An aspartate sits on a loop at the edge of a largely nonpolar surface, a fixed charge beside helices lined with leucine and alanine. It belongs to the target, an RNA polymerase sigma-70 region 4 domain-containing protein from Desulfosporosinus, and the binder is a 68-residue miniprotein with two helices. Every structure and every change in binding described here was computed, and none was confirmed by measurement.

Target sequence: MDIGSAIKIVAALANGVDPHTGEFMQIEGPFQNPNTVRALFLAIKGLELLEAKEKRSNRLPSSAGKAWTISDDEELVKEFDNGRTIKELSEEHGRTVGAIRLRLTKLGKIESEVTNNLPSNPWGPEEDNQLIKDFDVGVPLNELSSKLGRNIGAIQTRLLTLGRKVF

Starting binder: DDDDDDEEEEEEEEEEMERVIILLFALRSIMISIMKDGGKSGGDNPKYFALLAEIFYIAEKALKRLLN

This is the structural model for those sequences.
Amino acid sequence: MDIGSAIKIVAALANGVDPHTGEFMQIEGPFQNPNTVRALFLAIKGLELLEAKEKRSNRLPSSAGKAWTISDDEELVKEFDNGRTIKELSEEHGRTVGAIRLRLTKLGKIESEVTNNLPSNPWGPEEDNQLIKDFDVGVPLNELSSKLGRNIGAIQTRLLTLGRKVF
Amino acid sequence: DDDDDDEEEEEEEEEEMERVIILLFALRSIMISIMKDGGKSGGDNPKYFALLAEIFYIAEKALKRLLN
């Protein structure tokens, strides 16, 4: 299934329509819940954005699935501190500009306005390691939230950024 | 030679990435809601759950690729 097809399915569900038959769904059920409908519309917006980003990414050499190592992080920081632009770093590391910027934000070298909707306290390497350790052991998200002083959404977002299977 | 334009584009890209992550949370919330409904709406919930699970997998895979 491609993302375009996914958008059509989610849009049908958001409108209360069975995506296979085109018939209206039953009046009773989870898809009649206003919170579910709001979530479906958010999902559409995110899928549309993801489709656009995937099309842009397909025009560049891809390092898809390649994880950042500690050595990669150290080199990235050194090059950034030496005055390399994010564009140059993107080319040197074979990553998108967005990936470089996001990684530098995670390493505390730059600030992001996207993270300003969360506590203005960027994730450090030690906090990341603690999050990964606790998540891998099976600590529930609400306990991670309390332990780290971050809301559950921030915890989930960070785990996805670190390559963990949150969902 | 286009660094200033790239900076503005990069900030917009980070905001877009945050919205994609919110997409995954939204999909997960819907899937949990379907599970909690426990089949009250008849037999269709399993097929909608399966569709959303596949969409979640595709979105998660694409997001991980973009974040790396």

The aspartate is the target's D18, which takes a hydrogen bond from binder Y48 and forms a salt bridge with binder K47. The binder's first helix runs past target A39, A43, G46 and L50, while its second covers target M1, I9 and L13. Each round mutates the parent sequence, meaning the best binder so far, and mutations always refer to the binder.

Round 1 brings E10L, E15I and A62L, with no predicted change in binding from the parent sequence. In the first helix, position 10 gives up its salt bridge to target R101, and position 15 stays clear of the target. In the second, the larger L62 extends from target L50 to I3 and E54. The added contact may offset the lost charge pair. The parent sequence stands.

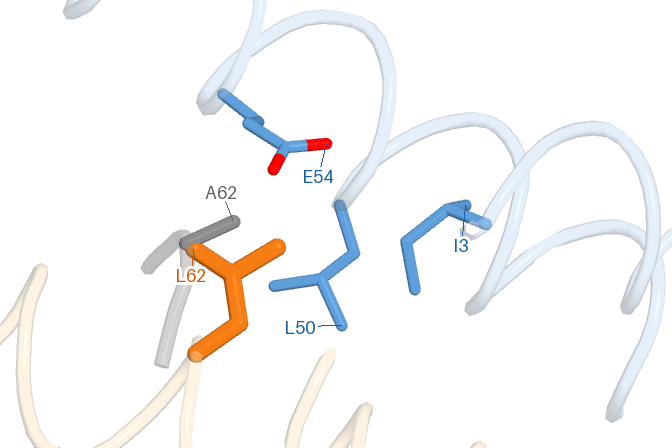
A62L beside target I3, L50 and E54, with the old side chain in gray, the new one in orange and target residues in blue. Only one of the repeated predictions is pictured each time, with dashes for its possible hydrogen bonds; the text counts only contacts that most of the models share.

If you make D1S, I21V and S29F in round 2, predicted binding goes up. In the first helix, S29 had no lasting partner, whereas F29 reaches target N35, A39 and L160. As the binder resettles, V21 meets target V114 and N117; the terminal S1 remains free. An aromatic ring covering more surface is a plausible cause, though its share cannot be separated. All three mutations are carried forward.

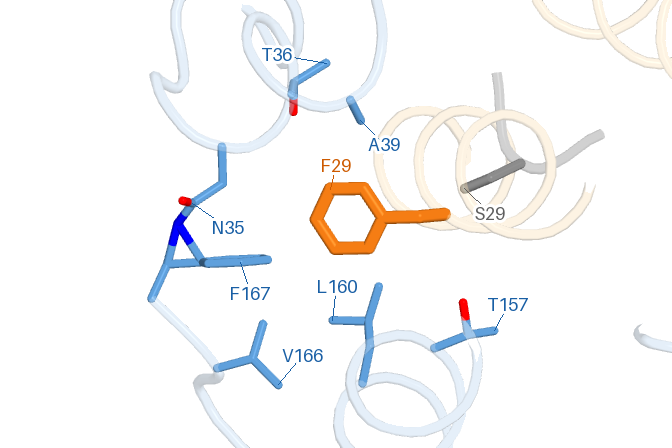
S29F with target N35, A39 and L160 among the surrounding residues.

In the A26N, I30V, E60M variant of round 3, predicted recognition of the target improves. N26 keeps the alanine's contact with target A39 and adds L42, while the smaller V30 still covers target T36, A39 and L40. On the second helix, an idle glutamate becomes a methionine lying against target L160, a suitable nonpolar pairing. The binder moves, bringing its L23 against target L42 and K45. This variant becomes the parent sequence.

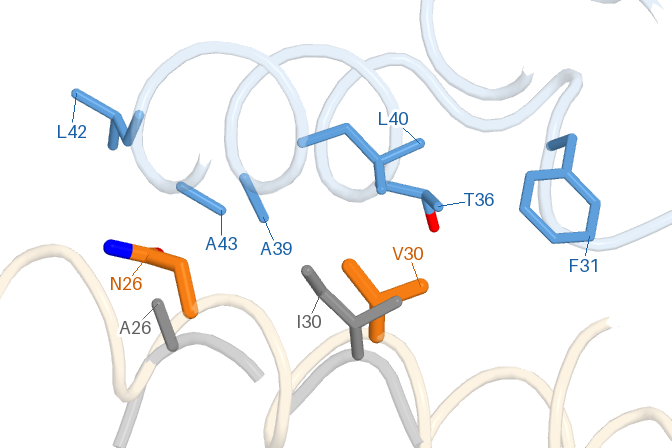
I30V and A26N near target T36, A39, L40 and L42, with the old binder laid onto the new pose.

The round 4 variant, V20F, S33L and L66K, is predicted to bind far worse. F20 meets the same target leucines as the valine, L49 and L50, but its bulk may displace the first helix, since binder L23 leaves target L42 and K45. L33 firms up a slight contact with target T36. K66 replaces a leucine lying along target K53, setting two positive charges side by side. The mutations are discarded.

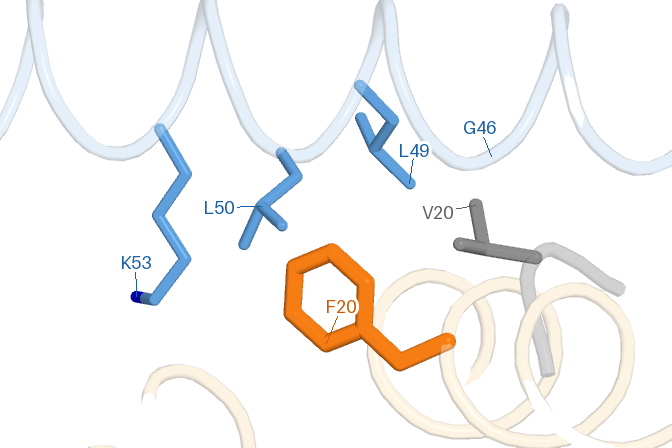
V20F near target G46, L49, L50 and K53, with the old binder laid onto the new pose.

Round 5 introduces E7W, R28M, D37R and I55R, for a large predicted regression. The variant cannot be placed reliably on the target, so only the old contacts offer clues. Binder E7 was free, R28 hydrogen-bonded to the backbone of target F167, and D37 touched target P30. Binder I55 sat among target M1, A6, I9, V10 and L47, and burying a charge there is the likeliest problem. None is kept.

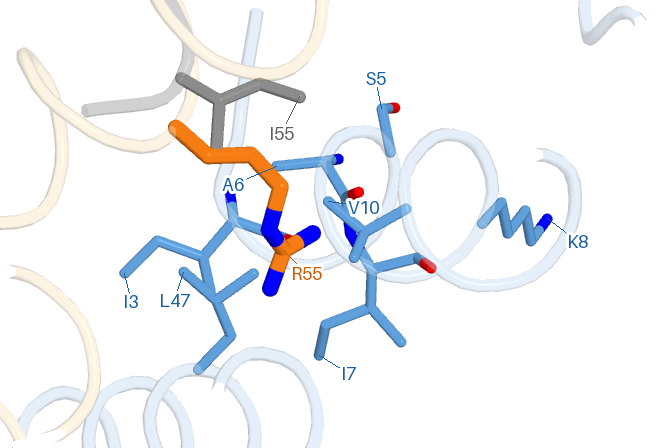
I55R near target A6, V10 and L47, with the variant laid onto the earlier design's pose.

With E8I, E9W, L23Y and I58W in round 6, predicted binding stays put. I8 contacts nothing, and W9 trades a salt bridge with target R56 for contact with V97. Y23 keeps target L42, K45 and G46 and adds L49. W58 spreads from target M1 to D2 and I3, hydrogen-bonding to the M1 backbone. The rings appear to fit, but binder R28 loses its hydrogen bond and I55 loses target V10. The parent sequence is retained.

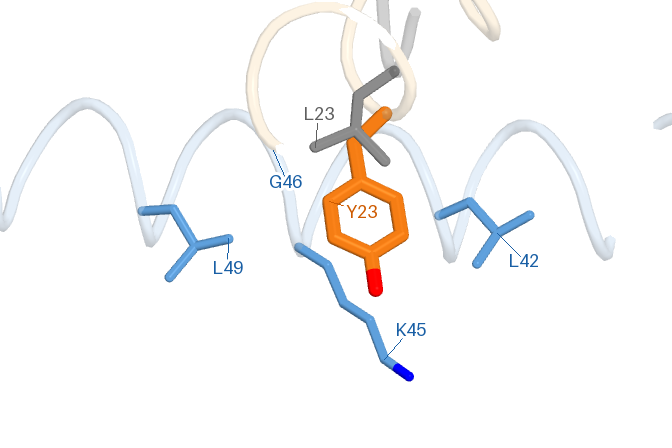
L23Y beside target L42, K45, G46 and L49.

In round 7, I22H, D44Y, N45I and R65H leave predicted recognition about equal to that of the parent sequence. Position 22 moves from target G153 to I152, and position 45 stays on target P30. Y44 removes a negative charge near target D18 and touches Q26, while H65 forfeits the salt bridge to target E54. Relieving one repulsion may balance losing one attraction. Nothing is carried forward.

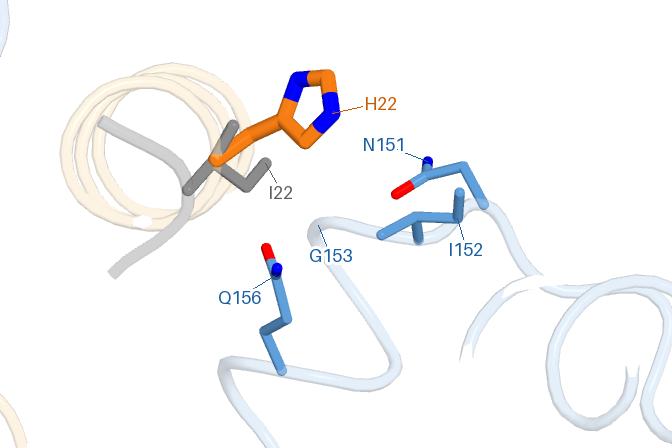
I22H near target N151, I152, G153 and Q156.

The E13A, N26V, I58T variant of round 8 is expected to bind far worse. Position 13, formerly just grazing target K53 and R56, now makes a backbone hydrogen bond to K53. V26 keeps target A39 but loses L42, and T58 remains against target M1. Binder F29 also lets go of target N35. A looser fit around position 26 may contribute, though these modest changes hardly explain so large a drop. The variant is dropped.

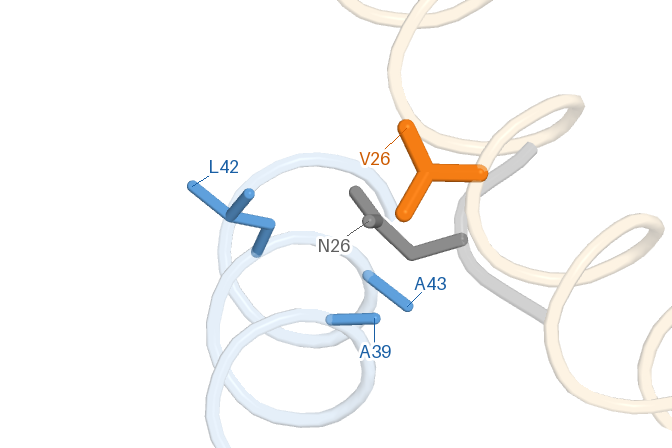
N26V beside target A39, L42 and A43.

Round 9 combines D2A, I22T, D37A and L67M, and the prediction is an improvement. A2 is as free as the aspartate was, and A37 keeps the contact with target P30. T22 only brushes target G153 and Q156, and M67 loosens the contact with target T157. The contacts do not explain the gain, although removing a charge beside a nonpolar proline could help. All four mutations enter the parent sequence.

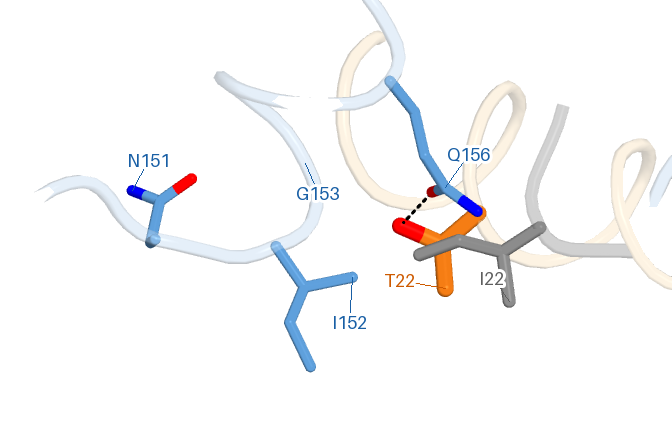
I22T near target N151, I152, G153 and Q156.

If you make R19E, F25A and A50M in round 10, predicted binding goes down. E19 settles against target L49, which the arginine only grazed, and position 50 remains out of contact. Binder F25 lay against target Q156, and alanine scarcely reaches it. Losing that broad ring may remove a support for the first helix, whose L23 slides from target L42 toward A43 and L47. The parent sequence stands.

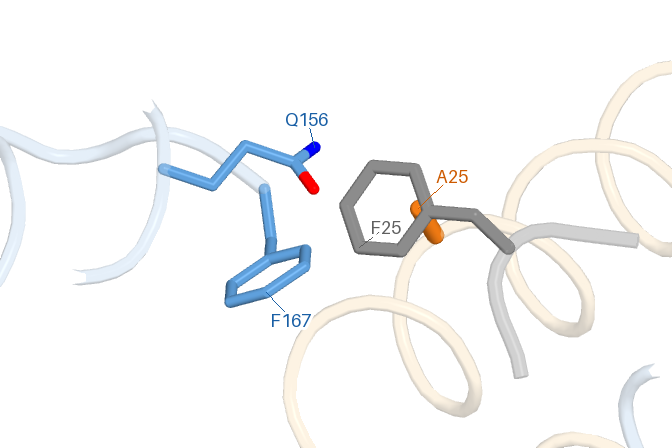
F25A beside target Q156 and F167.

In the R28A, F29E, R65K variant of round 11, predicted recognition is poorer. A28 cannot reach target V166 as the arginine did, and K65 does not reproduce the salt bridge to target E54. E29 loses target N35 and holds a charge against nonpolar A39. Each change plausibly costs something, and binder V20 also comes away from target L49 and L50. The mutations are set aside.

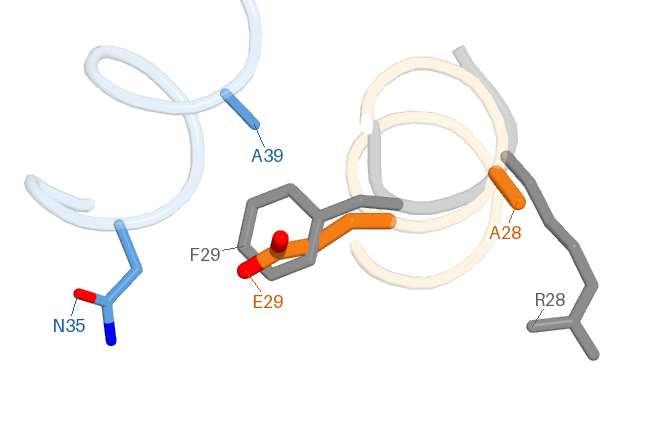
F29E and R28A with target N35 and A39, the old binder laid onto the new pose.

The round 12 variant, E18L, L27V and I34T, is predicted to bind less well. All three lie in the first helix. Position 18 loses target G153, the shorter V27 only skims target A43, and T34 keeps target F31 but releases P30. A small target residue such as alanine seems to need a partner long enough to reach it, and threonine offers less nonpolar surface than isoleucine. None is retained.

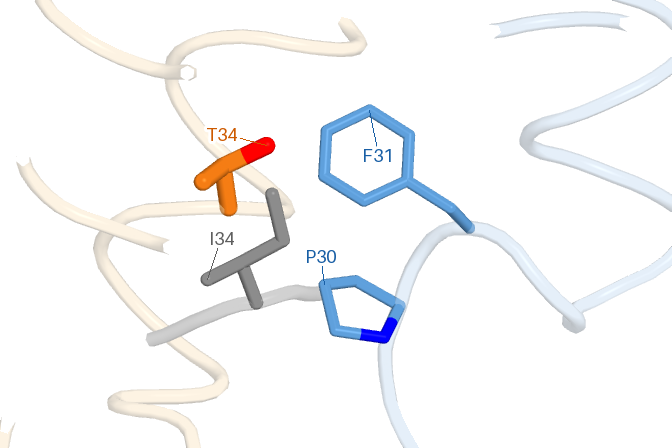
I34T beside target P30 and F31.

Round 13 brings E9W, E10R and I55F, a predicted regression from the parent sequence. W9 lies against target K87 and V97, while R10 puts a positive charge near target R101. F55 keeps the isoleucine's other partners but loses target L47, and nearby binder L51 detaches from target I9 and H20. Since E9W also appeared in the neutral round 6, repulsion or an ill-fitting ring is the likelier cause. The variant is discarded.

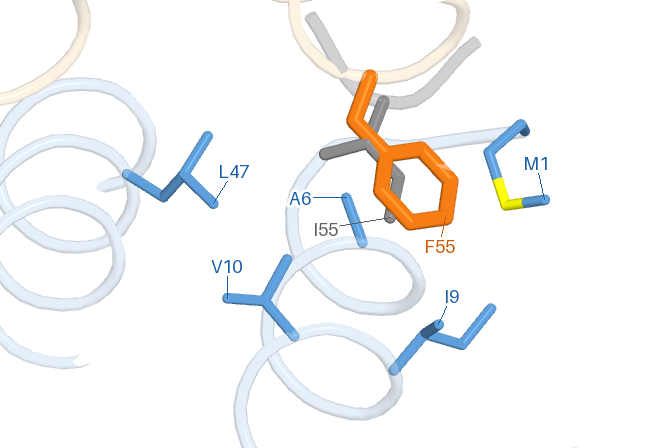
I55F among target M1, A6, I9, V10 and L47.

With V20H, I58F and A62V in round 14, predicted binding falls sharply. H20 presents a polar ring to target L49 and L50, F58 extends from target M1 to D2 and I3, and V62 stays on target L50. Larger side chains at 58 and 62 were tolerated in earlier rounds, which points toward position 20. As in round 4, a ring there accompanies the loss of binder L23's contacts with target L42 and K45. The parent sequence is unchanged.

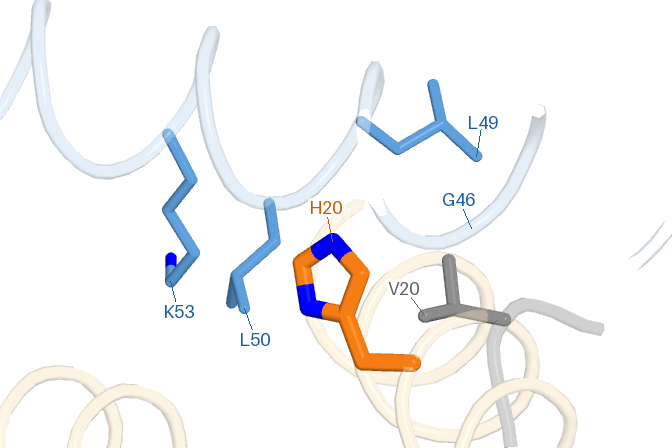
V20H near target G46, L49, L50 and K53.

In the E11D, F49M, A62P variant of round 15, predicted recognition is weaker. Positions 11 and 49 make no lasting contact before or after. P62 still meets target L50, but proline lacks the backbone hydrogen a helix needs and may distort the second helix. The binder shifts, and its V20 loses target L49. These mutations are left behind.

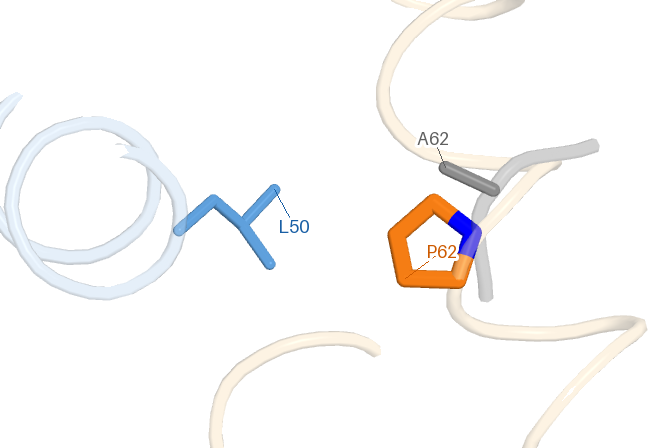
A62P beside target L50, with the old binder laid onto the new pose.

The N26D, F29Y, M31A variant of round 16 is predicted to bind far worse. D26 touches target A39 and L42 just as the asparagine did, but now presses a charge against them. Y29 keeps target A39 and loses N35. Position 31 has no target partner either way, though shortening it could affect the binder's own packing. The cost of stripping water from the aspartate is a reasonable suspect. The variant is not kept.

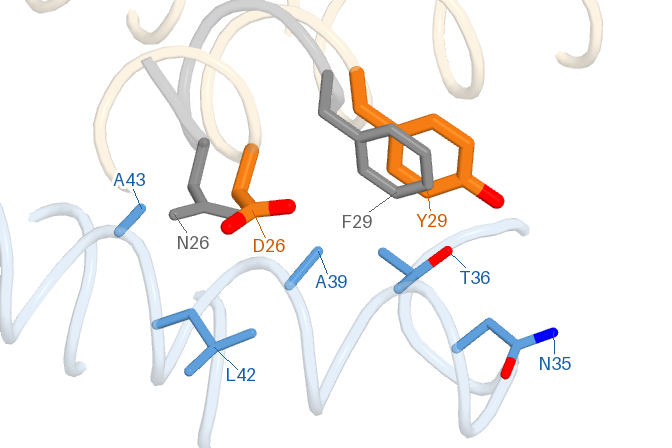
N26D and F29Y near target N35, A39 and L42.

Round 17 introduces D6G, F25A, I32R and F56E, and the prediction is a regression. G6 gives up faint contacts with target I86 and R101, R32 gains target F167, and position 56 stays off the target. A25 loses target Q156 altogether. This second decline involving F25A suggests that the ring matters, although glycine and the two new charges could also unsettle the binder's helices. The parent sequence stands.

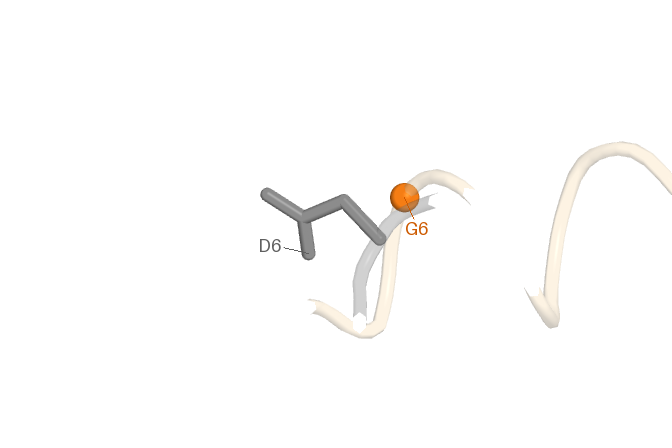
D6G, with the old binder laid onto the new pose and no target residue close enough to draw.

If you make L23R, I58Y and M60I in round 18, predicted binding drops steeply, and no dependable arrangement of the complex emerges. Previously, binder L23 lay over target L42, K45 and G46, I58 met target M1, and M60 met target L160. Tyrosine was tolerated at 23, so the arginine's charge near target K45 is more suspect than its size. The shorter, branched I60 may contribute too. None is carried forward.

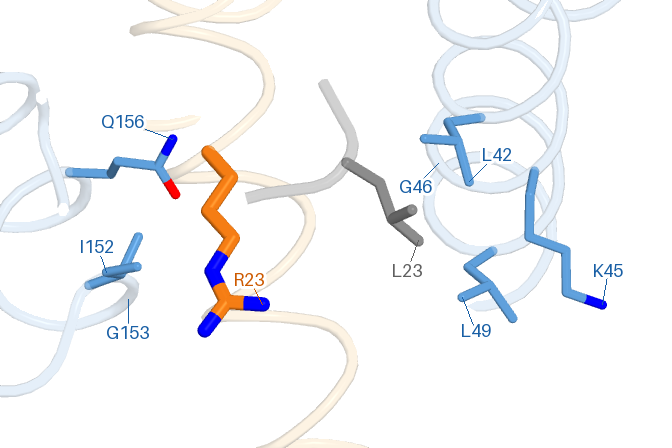
L23R near target L42, K45 and G46, with the variant laid onto the earlier design's pose.

In the E10D, E13M, D44E variant of round 19, predicted recognition is poorer. Positions 10 and 13 lose slight contacts with target G98 and K53 respectively, and E44 remains a like charge near target D18. These local changes explain little, but the binder shifts again, its M17 leaving target K53 and its L23 leaving target L42. The mutations are discarded.

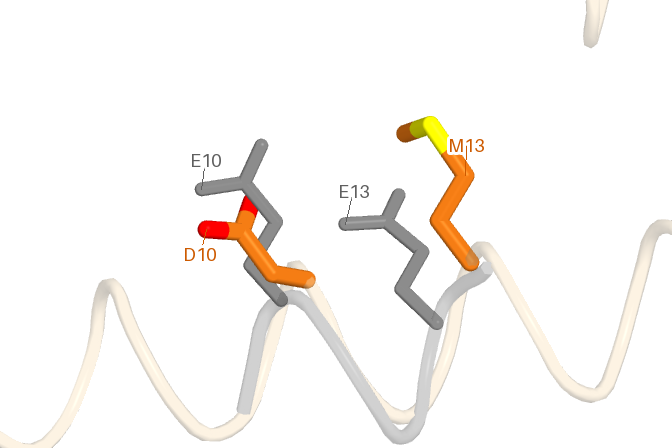
E10D and E13M, with the old binder laid onto the new pose and no target residue close enough to draw.

The best design is therefore the round 9 sequence, carrying D1S, D2A, I21V, I22T, A26N, S29F, I30V, D37A, E60M and L67M. Its interface is modelled with confidence, and it is predicted to bind far better than the starting binder.

Final binder: SADDDDEEEEEEEEEEMERVVTLLFNLRFVMISIMKAGGKSGGDNPKYFALLAEIFYIAMKALKRLMN

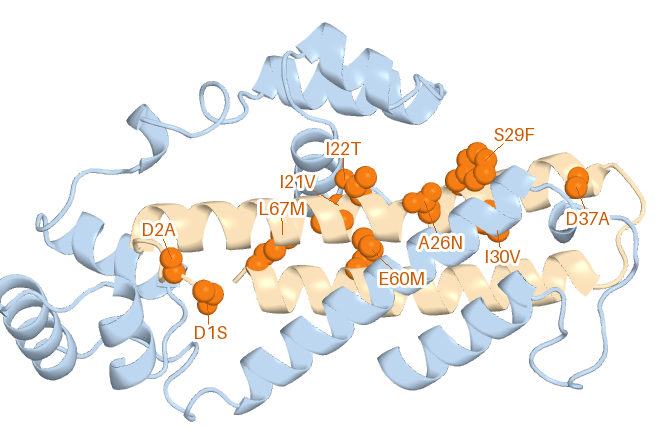
The final complex, with the target in pale blue, the binder in pale orange and the side chains that differ from the start as orange spheres.

The predictions favor a mostly nonpolar first helix fitted closely to the target. It has a compact valine at 20 against target L49 and L50, an uncharged residue at 23 over target L42 and G46, and a neutral asparagine at 26 beside target A39. Phenylalanines at 25 and 29 cover target Q156 and the N35 and A39 patch, while L27, V30 and I34 continue the contact toward target F31.

On the second helix, the predictions favor isoleucine at 55 in the nonpolar cluster around target A6, I9 and L47, with methionine at 60 against target L160. Polar pairs line the edges: binder K47 and Y48 with target D18, binder E16 with target K53 and R56, and binder R65 with target E54. Of these, only the R65 pair was mutated directly, and it appears replaceable when other changes compensate.

Because mutations always came in groups, the cautions are inferences. The predictions disfavor charges at 23, 26, 29 and 55, rings at 20, shorter side chains at 25, 27 and 34, proline at 62, and positive residues facing target K53 or R101. Extra contact alone does not ensure better predicted binding, and the most favored design keeps the first helix seated with L23 against target L42 and K45.